The target is plasmid stabilization protein from Acetobacter orientalis.

Target sequence: MTLRALYTLKFRPKAADAFNKLDKPKREQLAKKLQQRLLNPRVSSAQLRGDLAGLYKIKMKGIRAVYQVKDDEMILLVLVIDKRENDDVYK

Starting binder sequence: MIKEYLDEFSKLGGGNAEVYVYVIMMKSLISSSKFNDKEAKKLSQKMSSENEKVKKEKEKAKSREELIEALLQPLIRILLFFQKLMQ

Every complex described here is a computed model, and every binding outcome is a prediction drawn from such models rather than a measurement.

What happens when the starting binder, our first template, takes the mutation Q87R? Predicted affinity stays about level, and the template is kept. Position 87 ends the binder's chain, and in this design neither glutamine nor arginine makes lasting contact with the target.

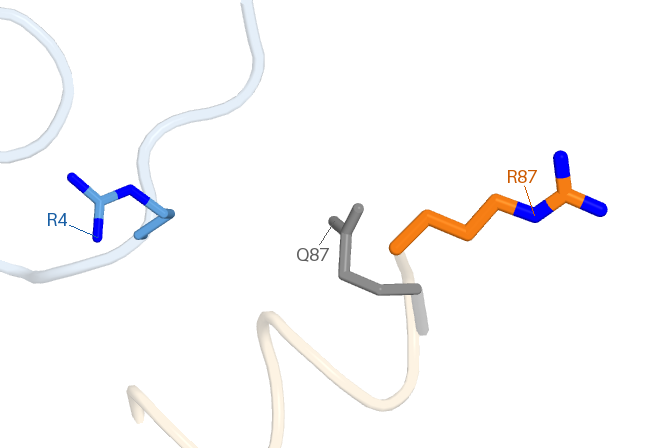
Q87R is shown near target R4, with the old side chain in gray, the new one in orange and the target in blue. Each close-up shows one of several predicted models, with close polar atoms joined by dashes; the text counts only contacts that most of the models share.

How does the binder respond to Y22F/M25L, both in helix 2? It scores far below the template. Binder Y22 rests against target L9 and hydrogen-bonds to its backbone, while binder M25 touches target Q35 and L38. The mutant cannot be placed reliably on the target. Losing the tyrosine hydroxyl or methionine's reach could be responsible, but this step cannot separate them.

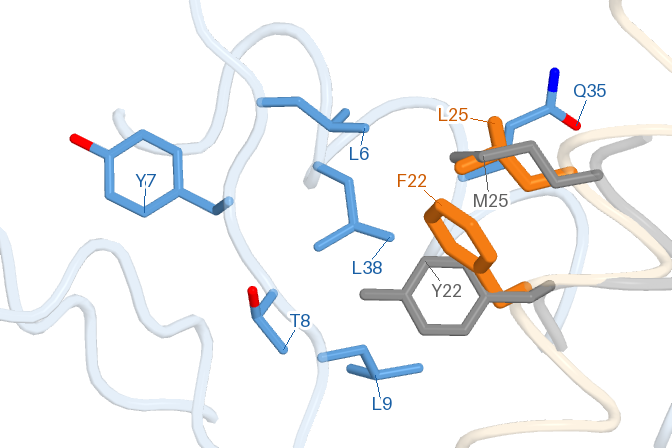
Y22F/M25L is shown with target L6 through L9, Q35 and L38.

What about A17P/I24S, in the same helix? Predicted affinity rises, and this becomes the template. Proline keeps alanine's contacts with target F11, A16 and F19, while serine trades isoleucine's contact with target A31 for a hydrogen bond to target Q35. Binder Y22 takes over from M25 against target L38, and binder V21 leaves target F11. The new bond may help, as may proline's rigidity near the start of a helix, but neither mutation is tested alone.

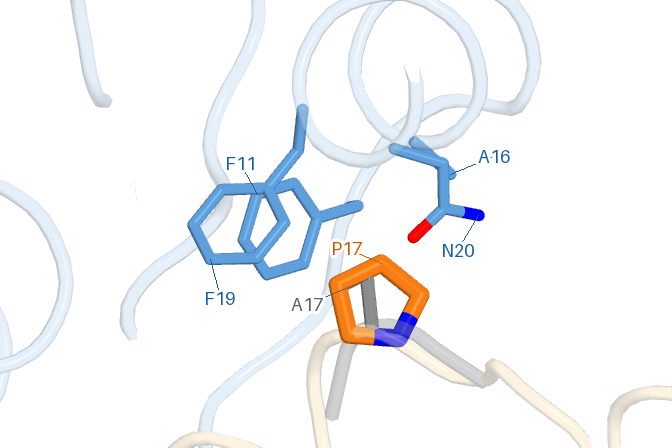
A17P is shown beside target F11, A16, F19 and N20.

Does F82I, in helix 4, make a difference? The mutant is predicted to bind better and is carried forward. Neither side chain touches the target steadily, but neighboring binder Q83 gains a hydrogen bond to the backbone of target R4. The benefit may therefore be indirect, through a change in how helix 4 settles.

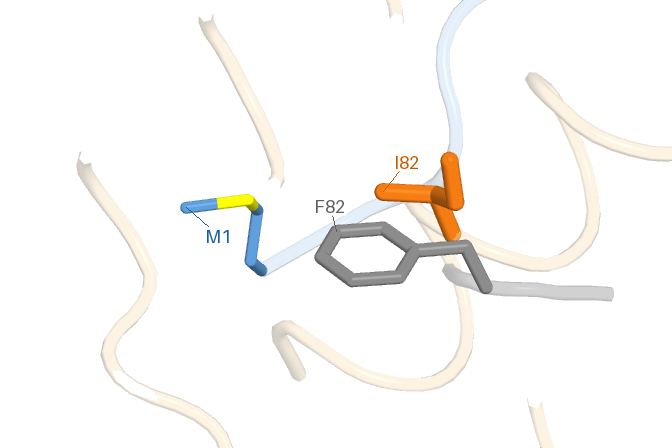
F82I is shown with target M1.

What does shortening a helix 4 side chain with Q73N do? Predicted affinity falls, so Q73 stays. Neither residue has a stable contact with the target, and the contacts leave this loss unexplained.

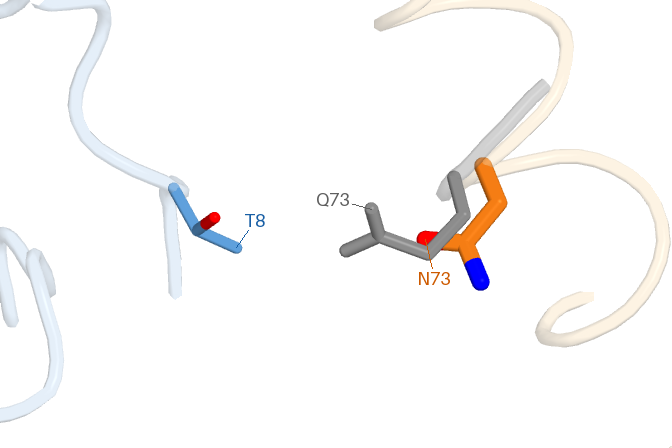
Q73N is shown with target T8.

How does E69Q/Q87E fare? It scores below the template. In the current template, E69 on helix 4 forms a salt bridge with target K10, and binder Q87 lies against target M1 and L3, hydrogen-bonding to the M1 backbone. Neither replacement keeps these contacts. Hydrogen bonds from binder V21, Y22 and Q83 to the target also disappear, so the cost cannot be assigned to the salt bridge alone.

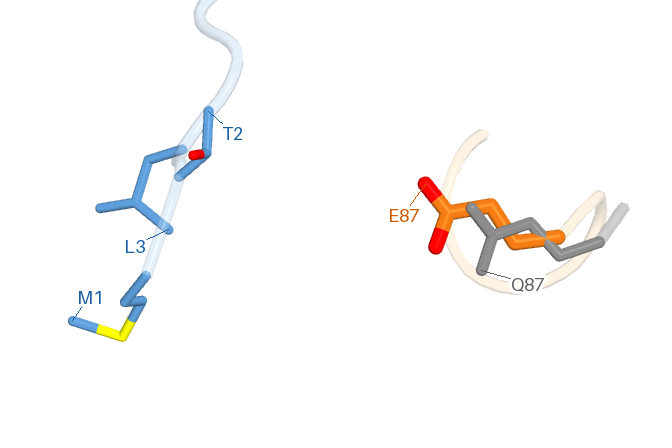
Q87E is shown beside target M1, T2 and L3.

What follows from E18M in helix 2? The design is predicted to bind worse. Methionine still lies along target L9, K10 and F11, but glutamate's hydrogen bond to the F11 backbone is gone. A carboxylate is a much better acceptor for a backbone NH than methionine's sulfur, which suggests that filling this space is not enough. Elsewhere, binder M25 loses target L6 and binder Q83 loses its bond to target R4, although binder L80 gains target L3.

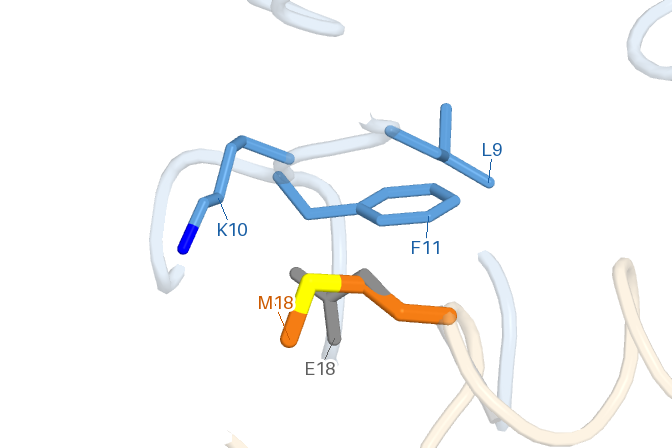
E18M is shown against target L9, K10 and F11.

What if helix 2 takes two arginines, as E18R/Y22R? Predicted affinity falls sharply, and the binder sits differently on the target. Binder E18 and Y22 had hydrogen-bonded to the target backbone at F11, Y7 and L9. Now R18 meets target D88 and V89, while R22 forms a salt bridge with target D51 and contacts target L52 and V89. These new partners apparently do not make up for the original hold on the strand.

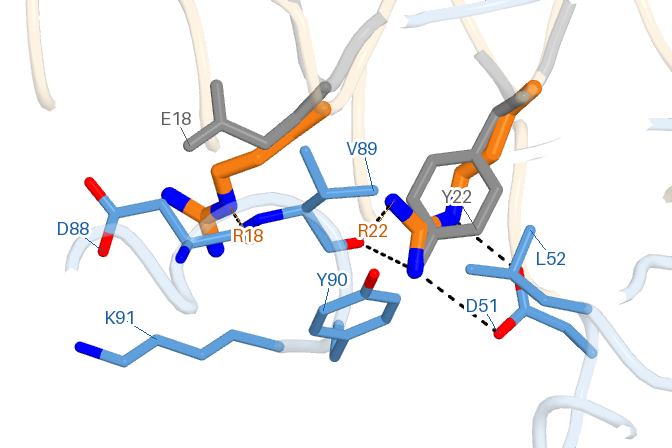
E18R/Y22R is shown with target D51, L52, D88 and V89, the old binder laid onto the new pose.

Where does L79R/K84L, in helix 4, leave the design? It scores below the template. Binder position 79 exchanges its hydrophobic contact with target L6 for one with target L3, and position 84 loses its own contact with L3. Binder Y22 also stops packing against target L9, and binder M25 against target L39. A charged arginine may suit this leucine-rich patch poorly, though K84L could share the blame.

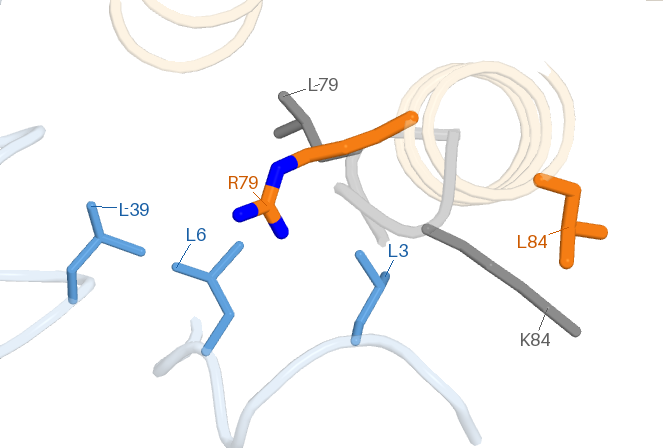
L79R/K84L is shown with target L3, L6 and L39.

What is the effect of E18I/E69D? The binder is predicted to bind much worse, and no dependable arrangement of the complex emerges. Isoleucine's side chain cannot reproduce the hydrogen bond from binder E18 to target F11. Aspartate keeps the charge of binder E69 but may be too short to reach target K10. Either change could contribute.

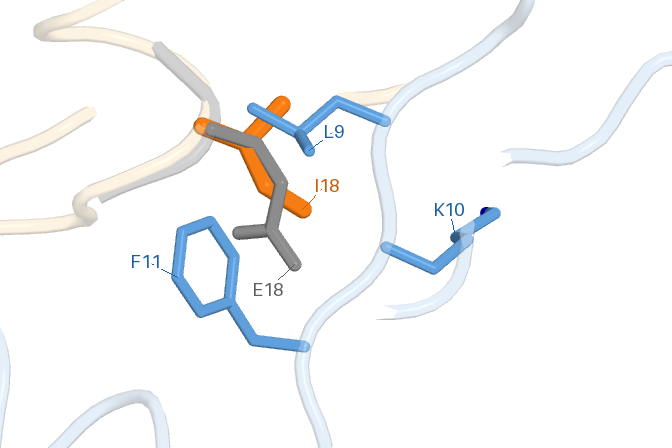
E18I is shown with target L9, K10 and F11.

How do the larger helix 2 side chains of V21M/S24Y perform? They score far below the template. Methionine touches the same hydrophobic group as valine, target L9, F19, A31 and L34, and tyrosine lies against target A31 and K32. However, target Q35 loses its hydrogen bonds to binder S24 and the backbone at position 21, and binder Y20, Y22 and M25 each lose a contact. The added bulk plausibly disturbs the seating of the helix.

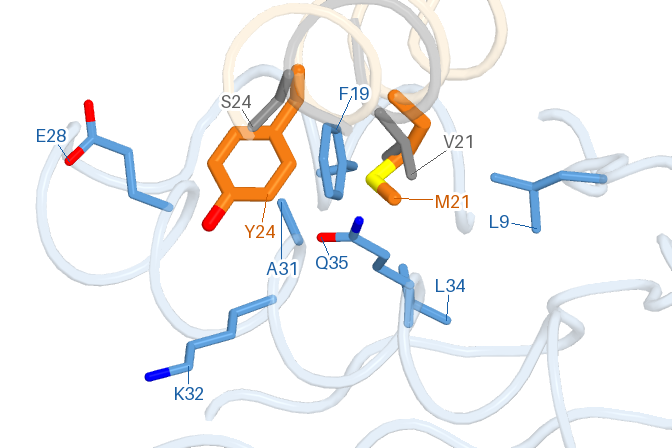
V21M/S24Y is shown among target L9, F19, A31, K32, L34 and Q35.

And if two side chains are trimmed, with E18D/L79V? Predicted affinity falls steeply, and the binder shifts. Binder D18 forms a salt bridge with target K70 instead of bonding to the target F11 backbone. Binder V79 only grazes target L48, whereas leucine rested on target L6. Both mutations preserve chemical character, so reach probably matters at one or both positions.

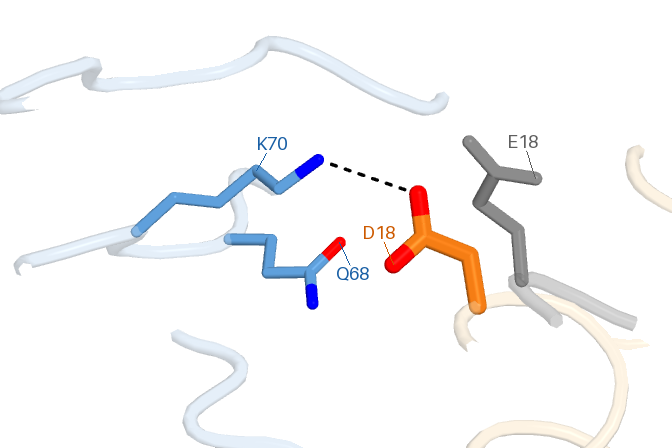
E18D is shown with target Q68 and K70, the old binder laid onto the new pose.

What comes of I76H/Q83M in helix 4? It scores above the template and replaces it. Histidine keeps isoleucine's contact with target L6 and adds a hydrogen bond to that residue's backbone. Methionine gives up glutamine's bond to the target R4 backbone but nestles against target R4, L6 and L39, and binder L80 also meets L6. Together, these gains around a hydrophobic patch seem to outweigh the hydrogen bonds lost, which include those from binder V21 to target Q35 and binder Y22 to target Y7.

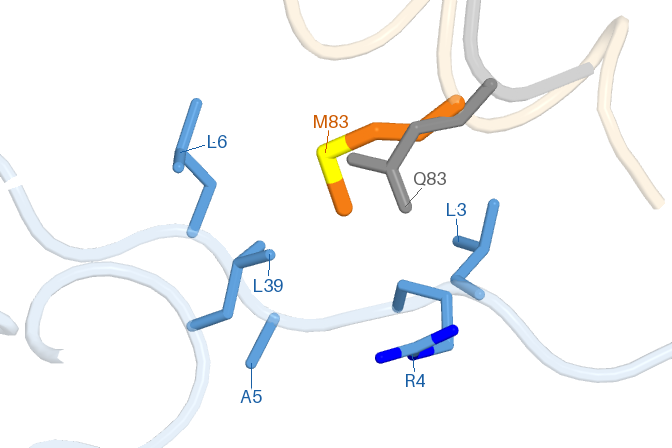
Q83M is shown with target L3 through L6 and L39.

Does S49K/L80V change the picture? Predicted binding is about the same, and the template stays. Binder position 49, in helix 3, has no regular partner on the target before or after. Valine at binder position 80 keeps leucine's contact with target L6, so a smaller hydrophobic residue appears sufficient there.

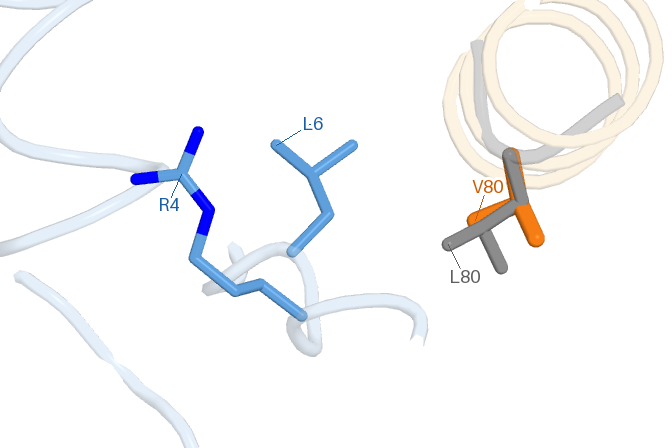
L80V is shown beside target R4 and L6.

How does Y20F/L67T compare? It scores roughly even with the template and is not adopted. In helix 2, phenylalanine retains tyrosine's contacts with target F19, R27 and A31 and adds target E28, suggesting that the ring matters more than the hydroxyl. Binder position 67, in helix 4, does not engage the target consistently in either form.

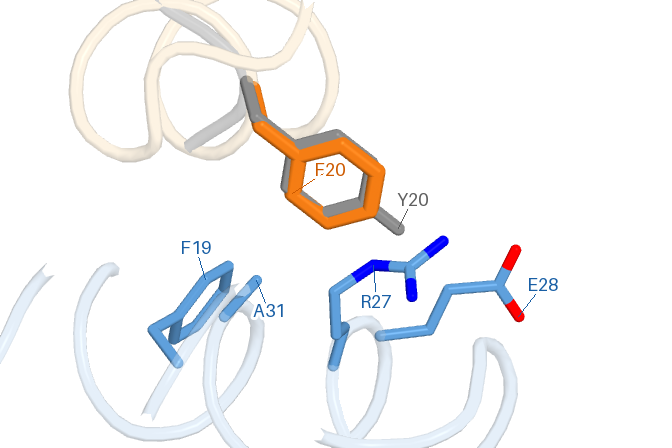
Y20F is shown with target F19, R27, E28 and A31.

What does M25L do by itself? Predicted affinity falls a long way. Binder M25 spans target L6, Q35 and L39, whereas the shorter, branched leucine reaches only Q35. A salt bridge gained between binder E69 and target K10 does not compensate. Methionine's long, flexible chain seems to link the target's loop and helix, and its loss may also have contributed to the earlier Y22F/M25L result.

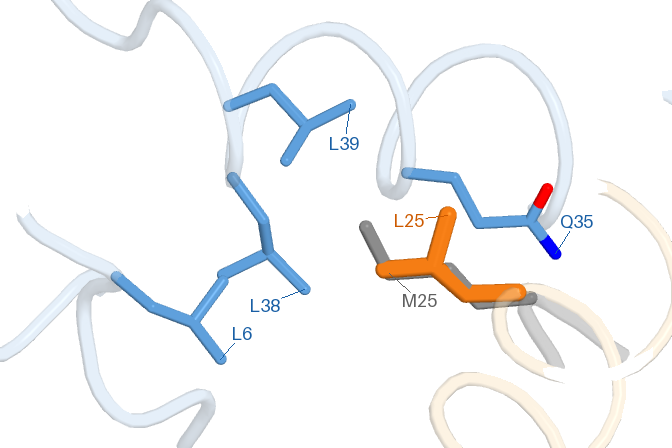
M25L is shown with target L6, Q35, L38 and L39.

What about E4D, in helix 1? Predicted affinity is essentially unchanged, and the template is retained. Neither acidic side chain makes a persistent contact with the target.

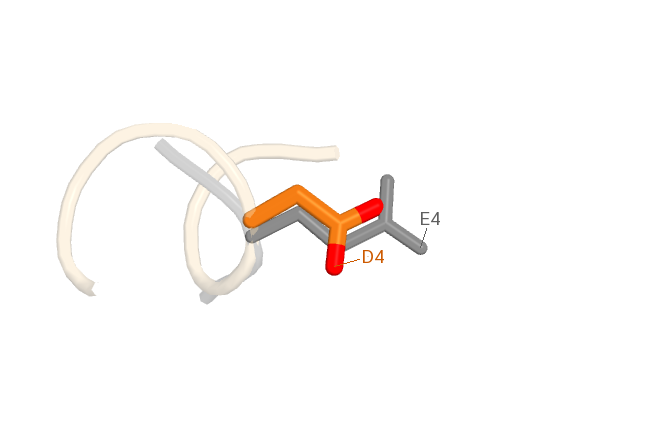
E4D is shown with no target residue close enough to draw.

The best design overall carries A17P/I24S/I76H/F82I/Q83M and is predicted to bind far better than the starting binder, with a confidently modeled interface.

Final binder sequence: MIKEYLDEFSKLGGGNPEVYVYVSMMKSLISSSKFNDKEAKKLSQKMSSENEKVKKEKEKAKSREELIEALLQPLHRILLFIMKLMQ

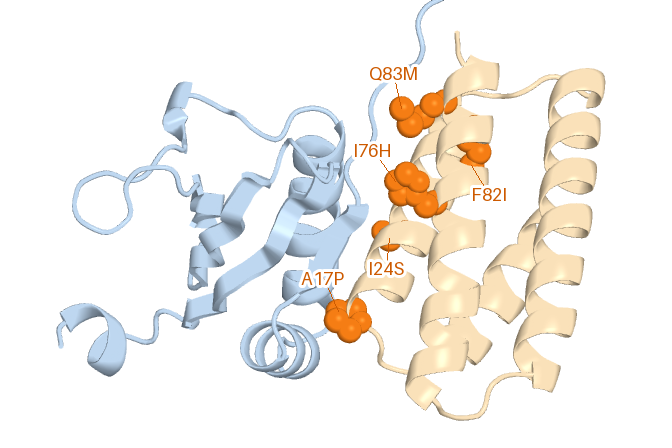
The final complex is shown with the target in pale blue, the binder in pale orange and the side chains that differ from the start as orange spheres.

For this target, the predictions favor hydrophobic packing combined with hydrogen bonds to exposed backbone. On binder helix 2, they favor glutamate at 18 and tyrosine at 22, bonding to the target strand at F11 and L9, although Y22 is never changed alone. Around these sit proline at 17, an aromatic ring at 20 and compact valine at 21, all against target F19. Small, polar serine at 24 meets target Q35, and long methionine at 25 reaches target L6 and L39.

On binder helix 4, the predictions favor surrounding target L6 with a hydrogen-bonding histidine at 76, leucine at 79, leucine or valine at 80 and methionine at 83, with isoleucine at 82 apparently helping indirectly. They most clearly disfavor removing the carboxylate at 18 or substituting leucine at 25. Paired mutations also argue against added bulk at 21 and 24, arginine at 18, 22 or 79, and shorter side chains at 18 and 79.